# Side-chain swaps in a minibinder against methylaspartate mutase subunit S

The site on methylaspartate mutase subunit S from Fusobacterium poses a problem of mixed chemistry. Its helices present a group of isoleucines alongside lysine, histidine, glutamine and acidic side chains, so a binder has to cover hydrocarbon without leaving nearby polar groups stripped of both water and partners. All structures and binding effects described here are model predictions, and experiments might show something different.

Target sequence: MQSQQYKILIGVIGEDIHETGNKIIAQILEHDGFEVINLGIQASPSSFVKYSKQENVTAIIVSSLYGRGKEDCKHLMKLFQEDSLFHPPIYLGGYLASPDENWKEVEDFYLKLGFTRVYKPGTPIEKTIADLREDLMIPCEVF

Starting binder, 69 residues: SKEEGMEWLEWALANALTPEYFTVTINLVPSEIGQRDSVEVAKEFLKKYGDQMTPEIRQVVEDFIKKYG

Modelled complex:
Amino acid sequence: MQSQQYKILIGVIGEDIHETGNKIIAQILEHDGFEVINLGIQASPSSFVKYSKQENVTAIIVSSLYGRGKEDCKHLMKLFQEDSLFHPPIYLGGYLASPDENWKEVEDFYLKLGFTRVYKPGTPIEKTIADLREDLMIPCEVF
Amino acid sequence: SKEEGMEWLEWALANALTPEYFTVTINLVPSEIGQRDSVEVAKEFLKKYGDQMTPEIRQVVEDFIKKYG
């Protein structure tokens, strides 16, 4: 049985300095057997594009905080469009909406930018990992 | 710091981690703040948030305290 190497690029886009979630998500992914390329916090849109190509990553998980997330994510997806002969699936999570906002409208905004899946605030990381495995057809086997 | 340790556990609770992933998270705390402080943080976390935990998550925290306390 052949093992496959699955590289996941993660990072917190924009000017956020809070690293707690990013560090925990990286450890969870490693626990599940993924190789993690971690851009850390304050990851620029261009760094996601650069490292996704450089490392030939299998998928990208972008974390965003409420506020500047829409502008940062628009910039990111524009750069992928300008550079993309290829980009892997891109998953977007974090504090994307306040309780006062209509989630469907926020979700549709980000999906139109080209994100593969977009997650409501508070969605467990387990959901993202399950969706990633499904989208990439990764079997749940021992590596 | 103890504040950082508390933030990690609060994040895990707010993000509804499964018992498995919560275990990954709580076991990171000793490497960041030391074993004694991590037990103190876990006890405070249980006291403050115990009624908001599922039985499975509560057990993870109690097992951590028992193992390292």
């Amino acid at each position: 049985m052949q093992s496959q190497q699955y590289k996941i690029l993660i990072g917190v886009i924009g000017e956020d300095i809070h690293e707690t979630g990013n560090k925990i998500i990286a450890q969870i992914l490693e626990h599940d057997g993924f190789e993690v390329i971690n851009l850390g916090i304050q990851a620029s849109p261009s760094s996601f594009v650069k490292y996704s190509k450089q490392e030939n990553v299998t998928a990208i998980i972008v974390s965003s905080l409420y506020g500047r997330g829409k502008e940062d994510c628009k910039h990111l997806m524009k750069l992928f469009q300008e550079d993309s002969l290829f980009h892997p699936p891109i998953y977007l999570g974090g504090y994307l909406a306040s309780p006062d906002e209509n989630w469907k409208e926020v979700e549709d905004f980000y999906l139109k930018l080209g994100f593969t899946r977009v997650y409501k605030p508070g969605t467990p990381i387990e959901k993202t990992i399950a969706d990633l495995r499904e989208d990439l057809m990764i079997p749940c086997e021992v590596f | 710091s103890k504040e950082e340790g508390m933030e990690w556990l609060e994040w895990a609770l707010a993000n509804a981690l499964t018992p498995e992933y919560f275990t990954v998270t709580i076991n990171l705390v000793p490497s960041e703040i030391g074993q004694r402080d991590s037990v103190e943080v876990a006890k405070e976390f249980l006291k403050k948030y115990g009624d908001q935990m599922t039985p499975e998550i509560r057990q993870v925290v109690e097992d951590f305290i028992k193992k390292y306390g």

The starting binder meets the target through its first two helices and the loop between them. Each mutant is made from the template, meaning the best design so far, and is compared with it. Every swap is in the binder.

## The two helices and their connecting loop

Changing tryptophan 8 to leucine and leucine 17 to phenylalanine lowers predicted affinity. In the template, Trp8 rests against target Thr20, Lys23 and Ile24, while Leu17 meets target Ile28. The mutant cannot be placed reliably on the target, so its contacts are unknown and either swap could be responsible.

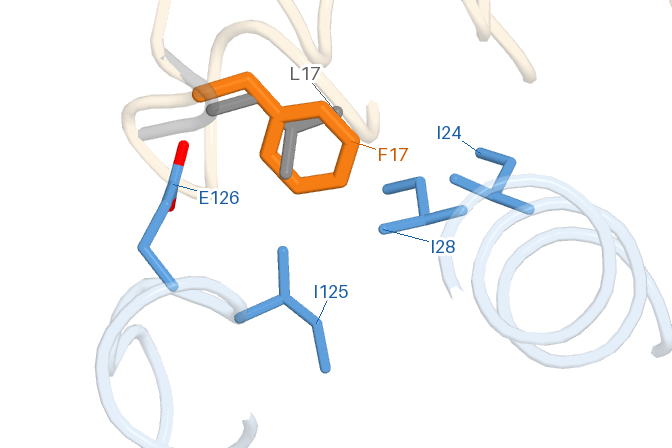
Leucine 17 to phenylalanine is shown near target Ile24, Ile28, Ile125 and Glu126, with the old side chain gray, the new one orange and the target's residues blue. Dashes in these pictures mark polar contacts in a single prediction; only those that persist from model to model count as bonds in the text.

A mutant combining tryptophan 11 to valine with threonine 25 to tryptophan is far inferior by the score. Binder Trp11 spreads over target Thr20, Gly21, Ile24 and Ile25, and binder Thr25 touches the same Ile24. No dependable binding geometry emerges after the swaps. Valine may be too small to cover the patch, or the new tryptophan may crowd the interface.

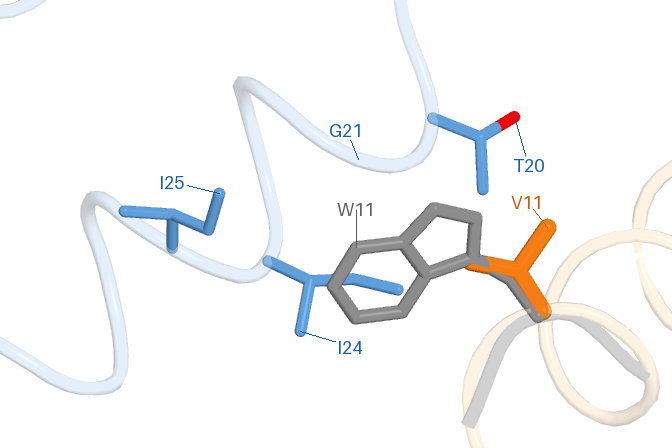
Tryptophan 11 to valine is shown with target Thr20, Gly21, Ile24 and Ile25, the mutant laid onto the template's pose.

With glutamate 32 to aspartate, predicted affinity is lower. Binder Glu32 forms a salt bridge with target Lys23. Aspartate keeps the charge but is one methylene shorter, which suggests that reach matters, although the mutant's placement is too uncertain to show a broken bridge.

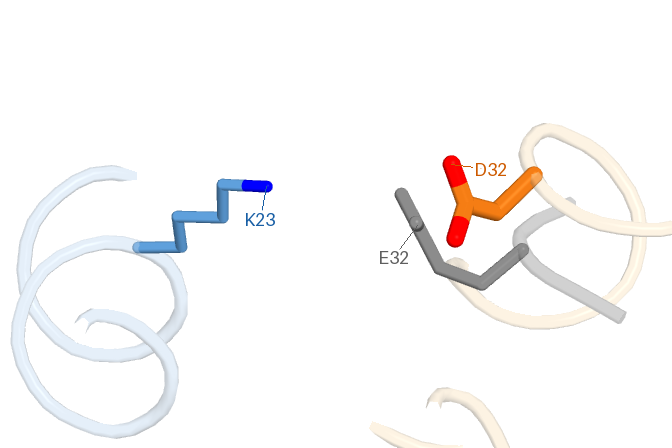
Glutamate 32 to aspartate is shown beside target Lys23.

Swapping threonine 18 to arginine also gives lower predicted affinity. Thr18, in the binder's loop, lies against target Glu126 and hydrogen bonds to it through both backbone and side chain. Arginine might seem a natural partner for that acid, yet the mutant has no well-defined position on the target. A short hydroxyl side chain probably fits here better than a long cationic one.

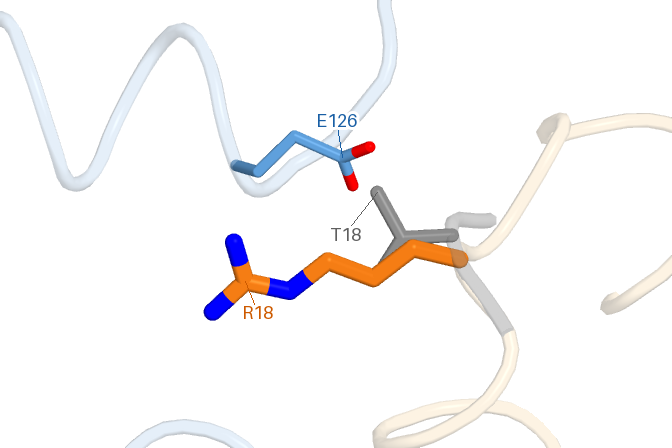
Threonine 18 to arginine is shown beside target Glu126.

The swap of glutamate 20 to asparagine, in the second helix, is inferior by the score. Binder Glu20 leans on target His31 and hydrogen bonds to it, but also sits near the like charge of target Asp32. The shorter, neutral asparagine only grazes the histidine. Losing that interaction appears to cost more than relief from repulsion returns.

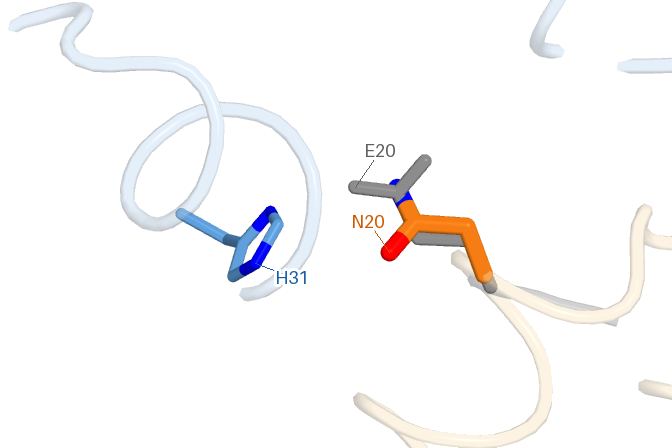
Glutamate 20 to asparagine is shown beside target His31.

Changing tryptophan 8 to methionine makes predicted affinity much higher. Met8 keeps the contacts with target Thr20 and Ile24 and gives up the one with Lys23, while binder Val24 gains a contact with target Ile28. A slim, flexible side chain may let the helices settle against the isoleucines better than a rigid indole does. This mutant becomes the template.

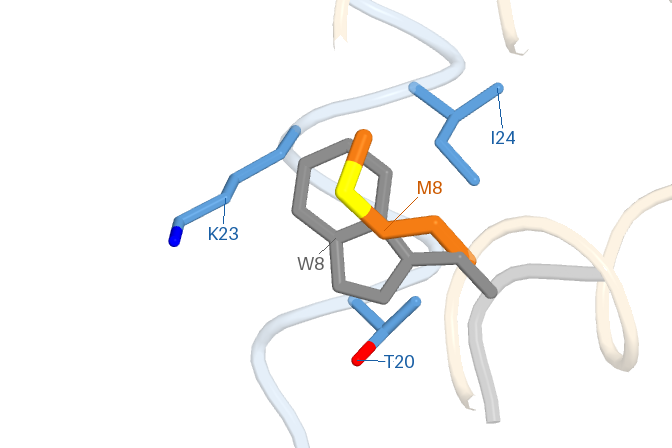
Tryptophan 8 to methionine is shown with target Thr20, Lys23 and Ile24.

## Along the target helix from Thr20 to Asp32

Together, glutamate 20 to leucine and tyrosine 21 to asparagine leave predicted affinity much lower. Binder Tyr21 nestles among target Ile28, His31, Asp32, Ile125, Glu126 and Ile129 and hydrogen bonds to Asp32, linking two segments of the target. Asparagine is unlikely to fill that space, and leucine cannot supply a side-chain hydrogen bond to target His31. The mutant yields no trustworthy complex, and the two effects cannot be separated.

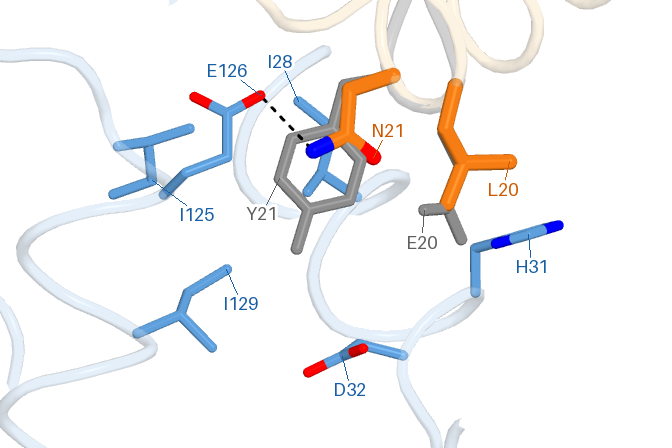
Tyrosine 21 to asparagine and glutamate 20 to leucine are shown with target Ile28, His31, Asp32, Ile125, Glu126 and Ile129.

Pairing methionine 8 to tyrosine with glutamate 20 to leucine produces a mutant that is far inferior by the score. Tyr8 touches target Lys23 as well as Thr20 and Ile24, as the original tryptophan does. Leu20 still lies against target His31 but loses the hydrogen bond. The return of a bulky ring, the missing polar contact or both could account for the drop.

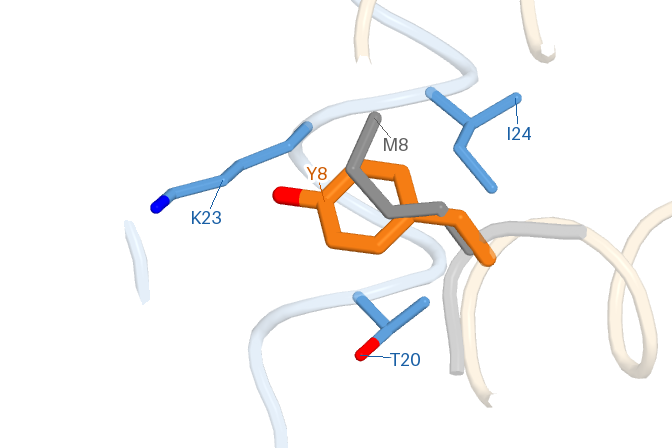
Methionine 8 to tyrosine is shown with target Thr20, Lys23 and Ile24.

For glutamate 32 to leucine, predicted affinity is lower. The salt bridge to target Lys23 disappears, and leucine finds no lasting contact to replace it. Hydrocarbon of similar size seems to be no substitute for the carboxylate.

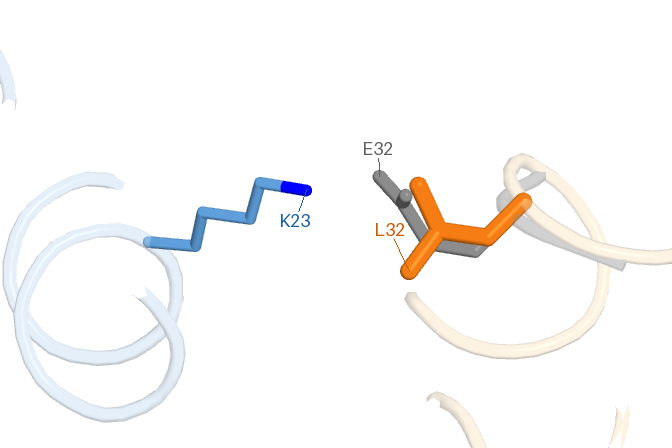
Glutamate 32 to leucine is shown beside target Lys23.

The mutant with glutamate 3 to lysine and leucine 28 to tyrosine is superior by the score. Binder position 3 has no persistent target contact with either side chain, and Tyr28 lies against target Gln27 just as leucine does. The contacts therefore leave the gain unexplained. A broader face against the glutamine or a less negative binder could contribute, and both swaps pass into the template.

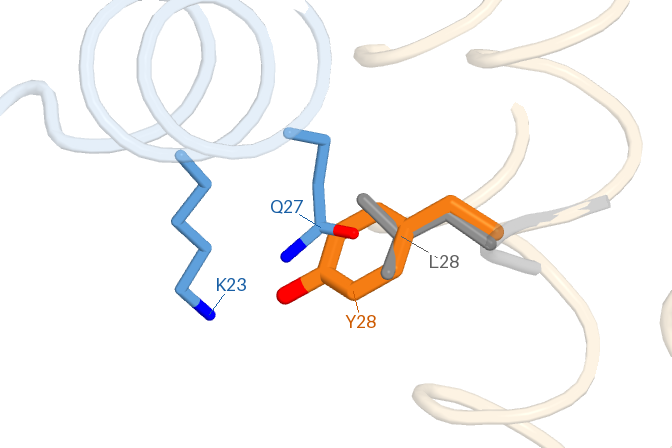
Leucine 28 to tyrosine is shown with target Lys23 and Gln27.

Reverting methionine 8 to tryptophan makes predicted affinity much lower. The indole keeps the contact with target Ile24 but trades Thr20 for Lys23 and Gln27. Elsewhere, packing is lost between binder Glu20 and target His31, and between binder Val24 and target Ile28. This supports the inference that a large ring at position 8 disturbs the seating of the second helix.

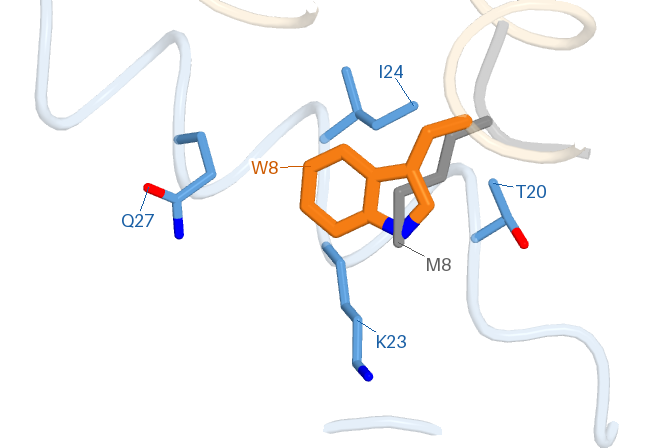
Methionine 8 to tryptophan is shown with target Thr20, Lys23, Ile24 and Gln27.

Changing tryptophan 11 to tyrosine proves inferior by the score. Tyrosine still covers target Thr20, Gly21 and Ile24 but no longer reaches Ile25. Glycine leaves room on a helix surface for a broad, flat group, and the double ring of tryptophan appears to use that room more fully.

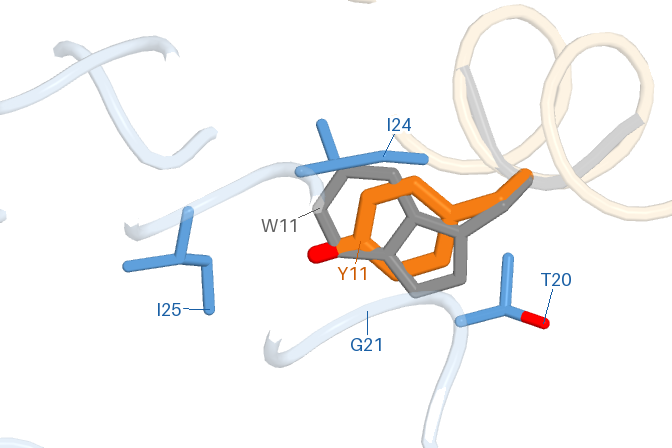
Tryptophan 11 to tyrosine is shown with target Thr20, Gly21, Ile24 and Ile25.

## The loop and the rim of the site

With alanine 16 to methionine, predicted affinity is essentially unchanged. Ala16, in the binder's loop, only brushes target Pro124 and Glu126, and methionine adds an equally faint contact with target Gly122. The extra length apparently buries little, and the template keeps alanine.

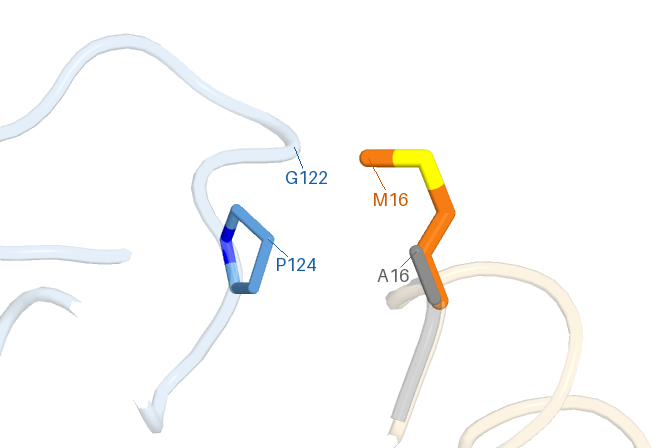
Alanine 16 to methionine is shown with target Gly122 and Pro124.

Swapping glutamine 35 to arginine, in the third helix, leaves the mutant about level with the template by the score. Neither side chain engages the target consistently. Binder Glu20 loses its packing against target His31 at no evident net cost, and the swap is not carried forward.

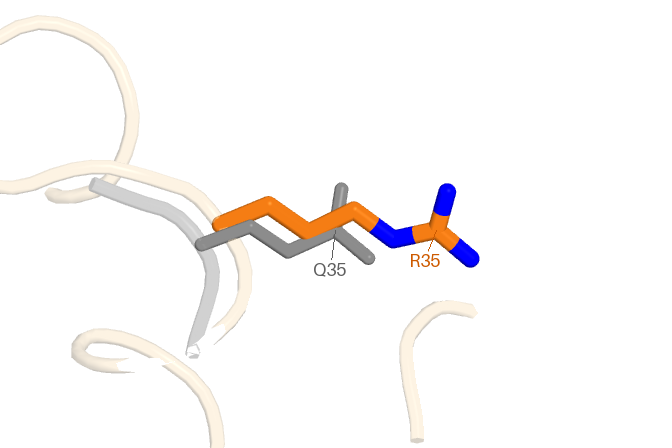
Glutamine 35 to arginine is shown with no target residue close enough to be drawn.

The glutamate 32 to glycine mutant has lower predicted affinity. It loses the salt bridge to target Lys23 and gains nothing in its place, and glycine may also loosen the helix. Since aspartate, leucine and glycine all fall short, this position appears to need both negative charge and glutamate's length.

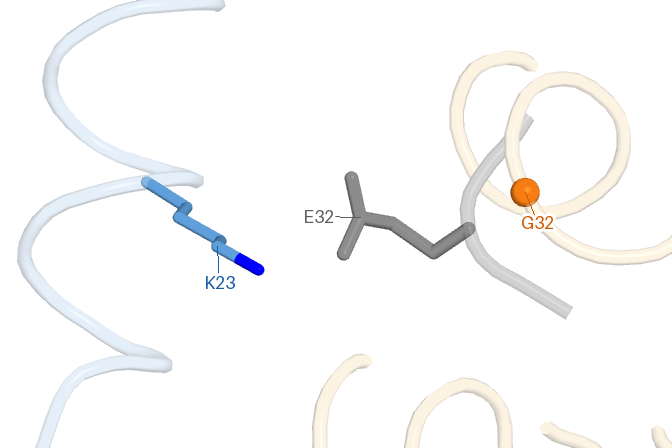
Glutamate 32 to glycine is shown beside target Lys23.

For alanine 16 to valine, predicted affinity is higher. Valine itself only skims target Ile28, Ile125 and Glu126, but its neighbours change partners. Binder Asn15 gains a backbone-to-backbone hydrogen bond with target Ile125. Binder Leu17 leaves target Ile28 for Pro124 and adds a hydrogen bond from its backbone to target Glu126. The branched side chain may favor a loop shape that presents the main chain to the target, and Val16 joins the template.

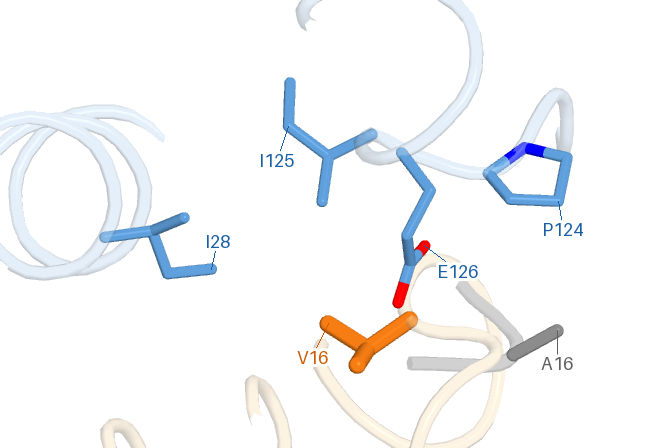
Alanine 16 to valine is shown with target Ile28, Pro124, Ile125 and Glu126.

## The aromatic contacts

Combining valine 16 to asparagine with tyrosine 21 to lysine is far inferior by the score. Asn16 hydrogen bonds to the backbone of target Gly122, and Lys21 forms a salt bridge with target Asp32. However, lysine keeps packing only against target Ile28 and Glu126, leaving His31, Ile125 and Ile129. The backbone hydrogen bonds of binder Asn15 and Leu17 also vanish, and Leu17 moves from target Pro124 back to Ile28. The new polar contacts seem a poor exchange for ring packing and loop geometry, though each swap's share is unknown.

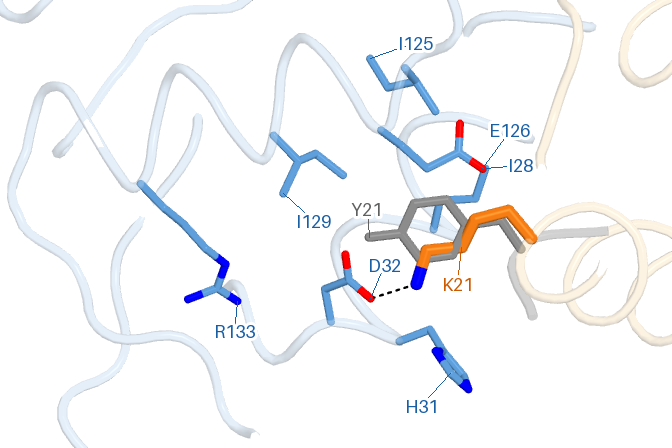
Tyrosine 21 to lysine is shown with target Ile28, His31, Asp32, Ile125, Glu126, Ile129 and Arg133.

With glutamate 7 to threonine and tyrosine 28 to isoleucine, predicted affinity is much lower. In the template, Glu7 has only marginal contact with target Thr20, and Tyr28 rests on target Gln27. The mutant's binding mode is unresolved, so its contacts offer no explanation. Both new side chains branch at the beta carbon, which may suit these helical positions poorly, and the loss of the ring may matter too.

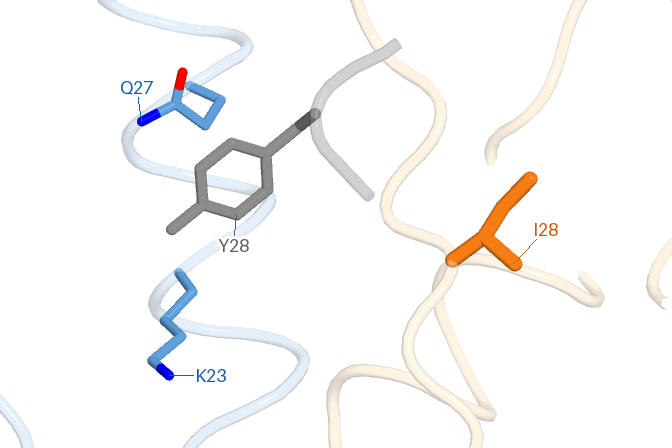
Tyrosine 28 to isoleucine is shown with target Lys23 and Gln27, the mutant laid onto the template's pose.

A mutant carrying tryptophan 11 to histidine and threonine 25 to tryptophan is far inferior by the score, and it cannot be positioned with confidence. Histidine offers a smaller, more polar ring to target Thr20, Gly21, Ile24 and Ile25, while tryptophan adds bulk where threonine meets target Ile24. Both mutants containing Trp25 also lack Trp11, so harm from bulk at position 25 remains unproven.

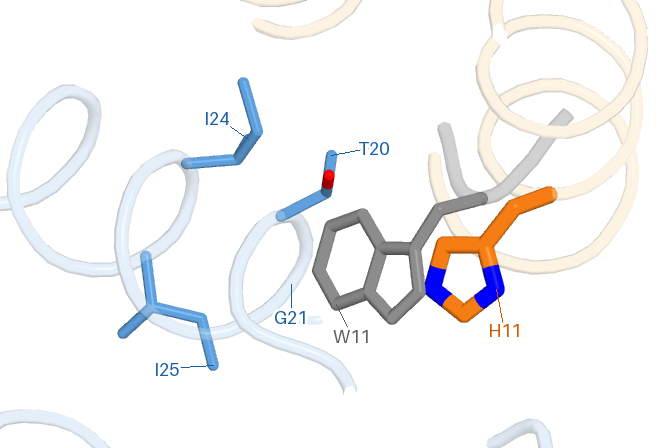
Tryptophan 11 to histidine is shown with target Thr20, Gly21, Ile24 and Ile25.

## The interface as a whole

The best design carries glutamate 3 to lysine, tryptophan 8 to methionine, alanine 16 to valine and leucine 28 to tyrosine. Its predicted affinity is much higher than that of the starting binder, and its interface is modelled with confidence.

Final sequence: SKKEGMEMLEWALANVLTPEYFTVTINYVPSEIGQRDSVEVAKEFLKKYGDQMTPEIRQVVEDFIKKYG

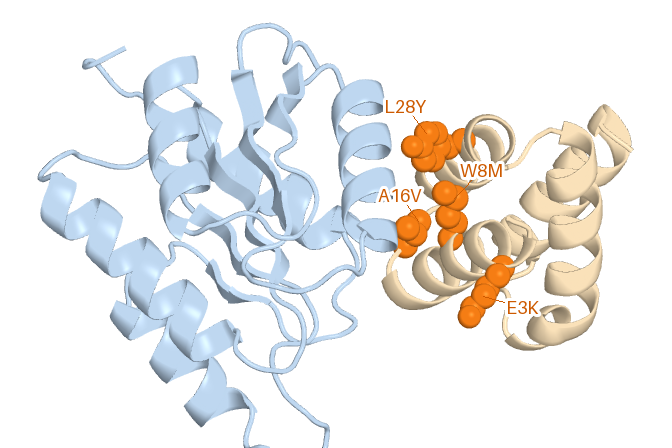
The whole final complex is shown with the target pale blue, the binder pale orange and the side chains that differ from the start as orange spheres.

The predictions favor a binder that covers the target's isoleucines with side chains of particular shapes. Binder position 11 suits a broad tryptophan over target Gly21, Ile24 and Ile25, whereas position 8 does better with flexible methionine. Binder Tyr21 appears central, spanning target Ile28, Ile125 and Ile129 while hydrogen bonding to Asp32, although it is only ever replaced alongside another residue. Binder Val24 and Thr25 complete the packing, and Tyr28 against target Gln27 is favored in company with binder Lys3.

Around this core, the predictions favor polar partners of the proper length: binder Glu32 for target Lys23, binder Glu20 for target His31, and binder Thr18 for target Glu126. In the loop they favor a compact, branched valine at position 16, apparently for the backbone hydrogen bonds its neighbours then make. They argue against a bulky ring at position 8, smaller side chains at 11, shortening or neutralizing the two interface glutamates, and giving up an established fit merely to place a positive charge beside one of the target's acids.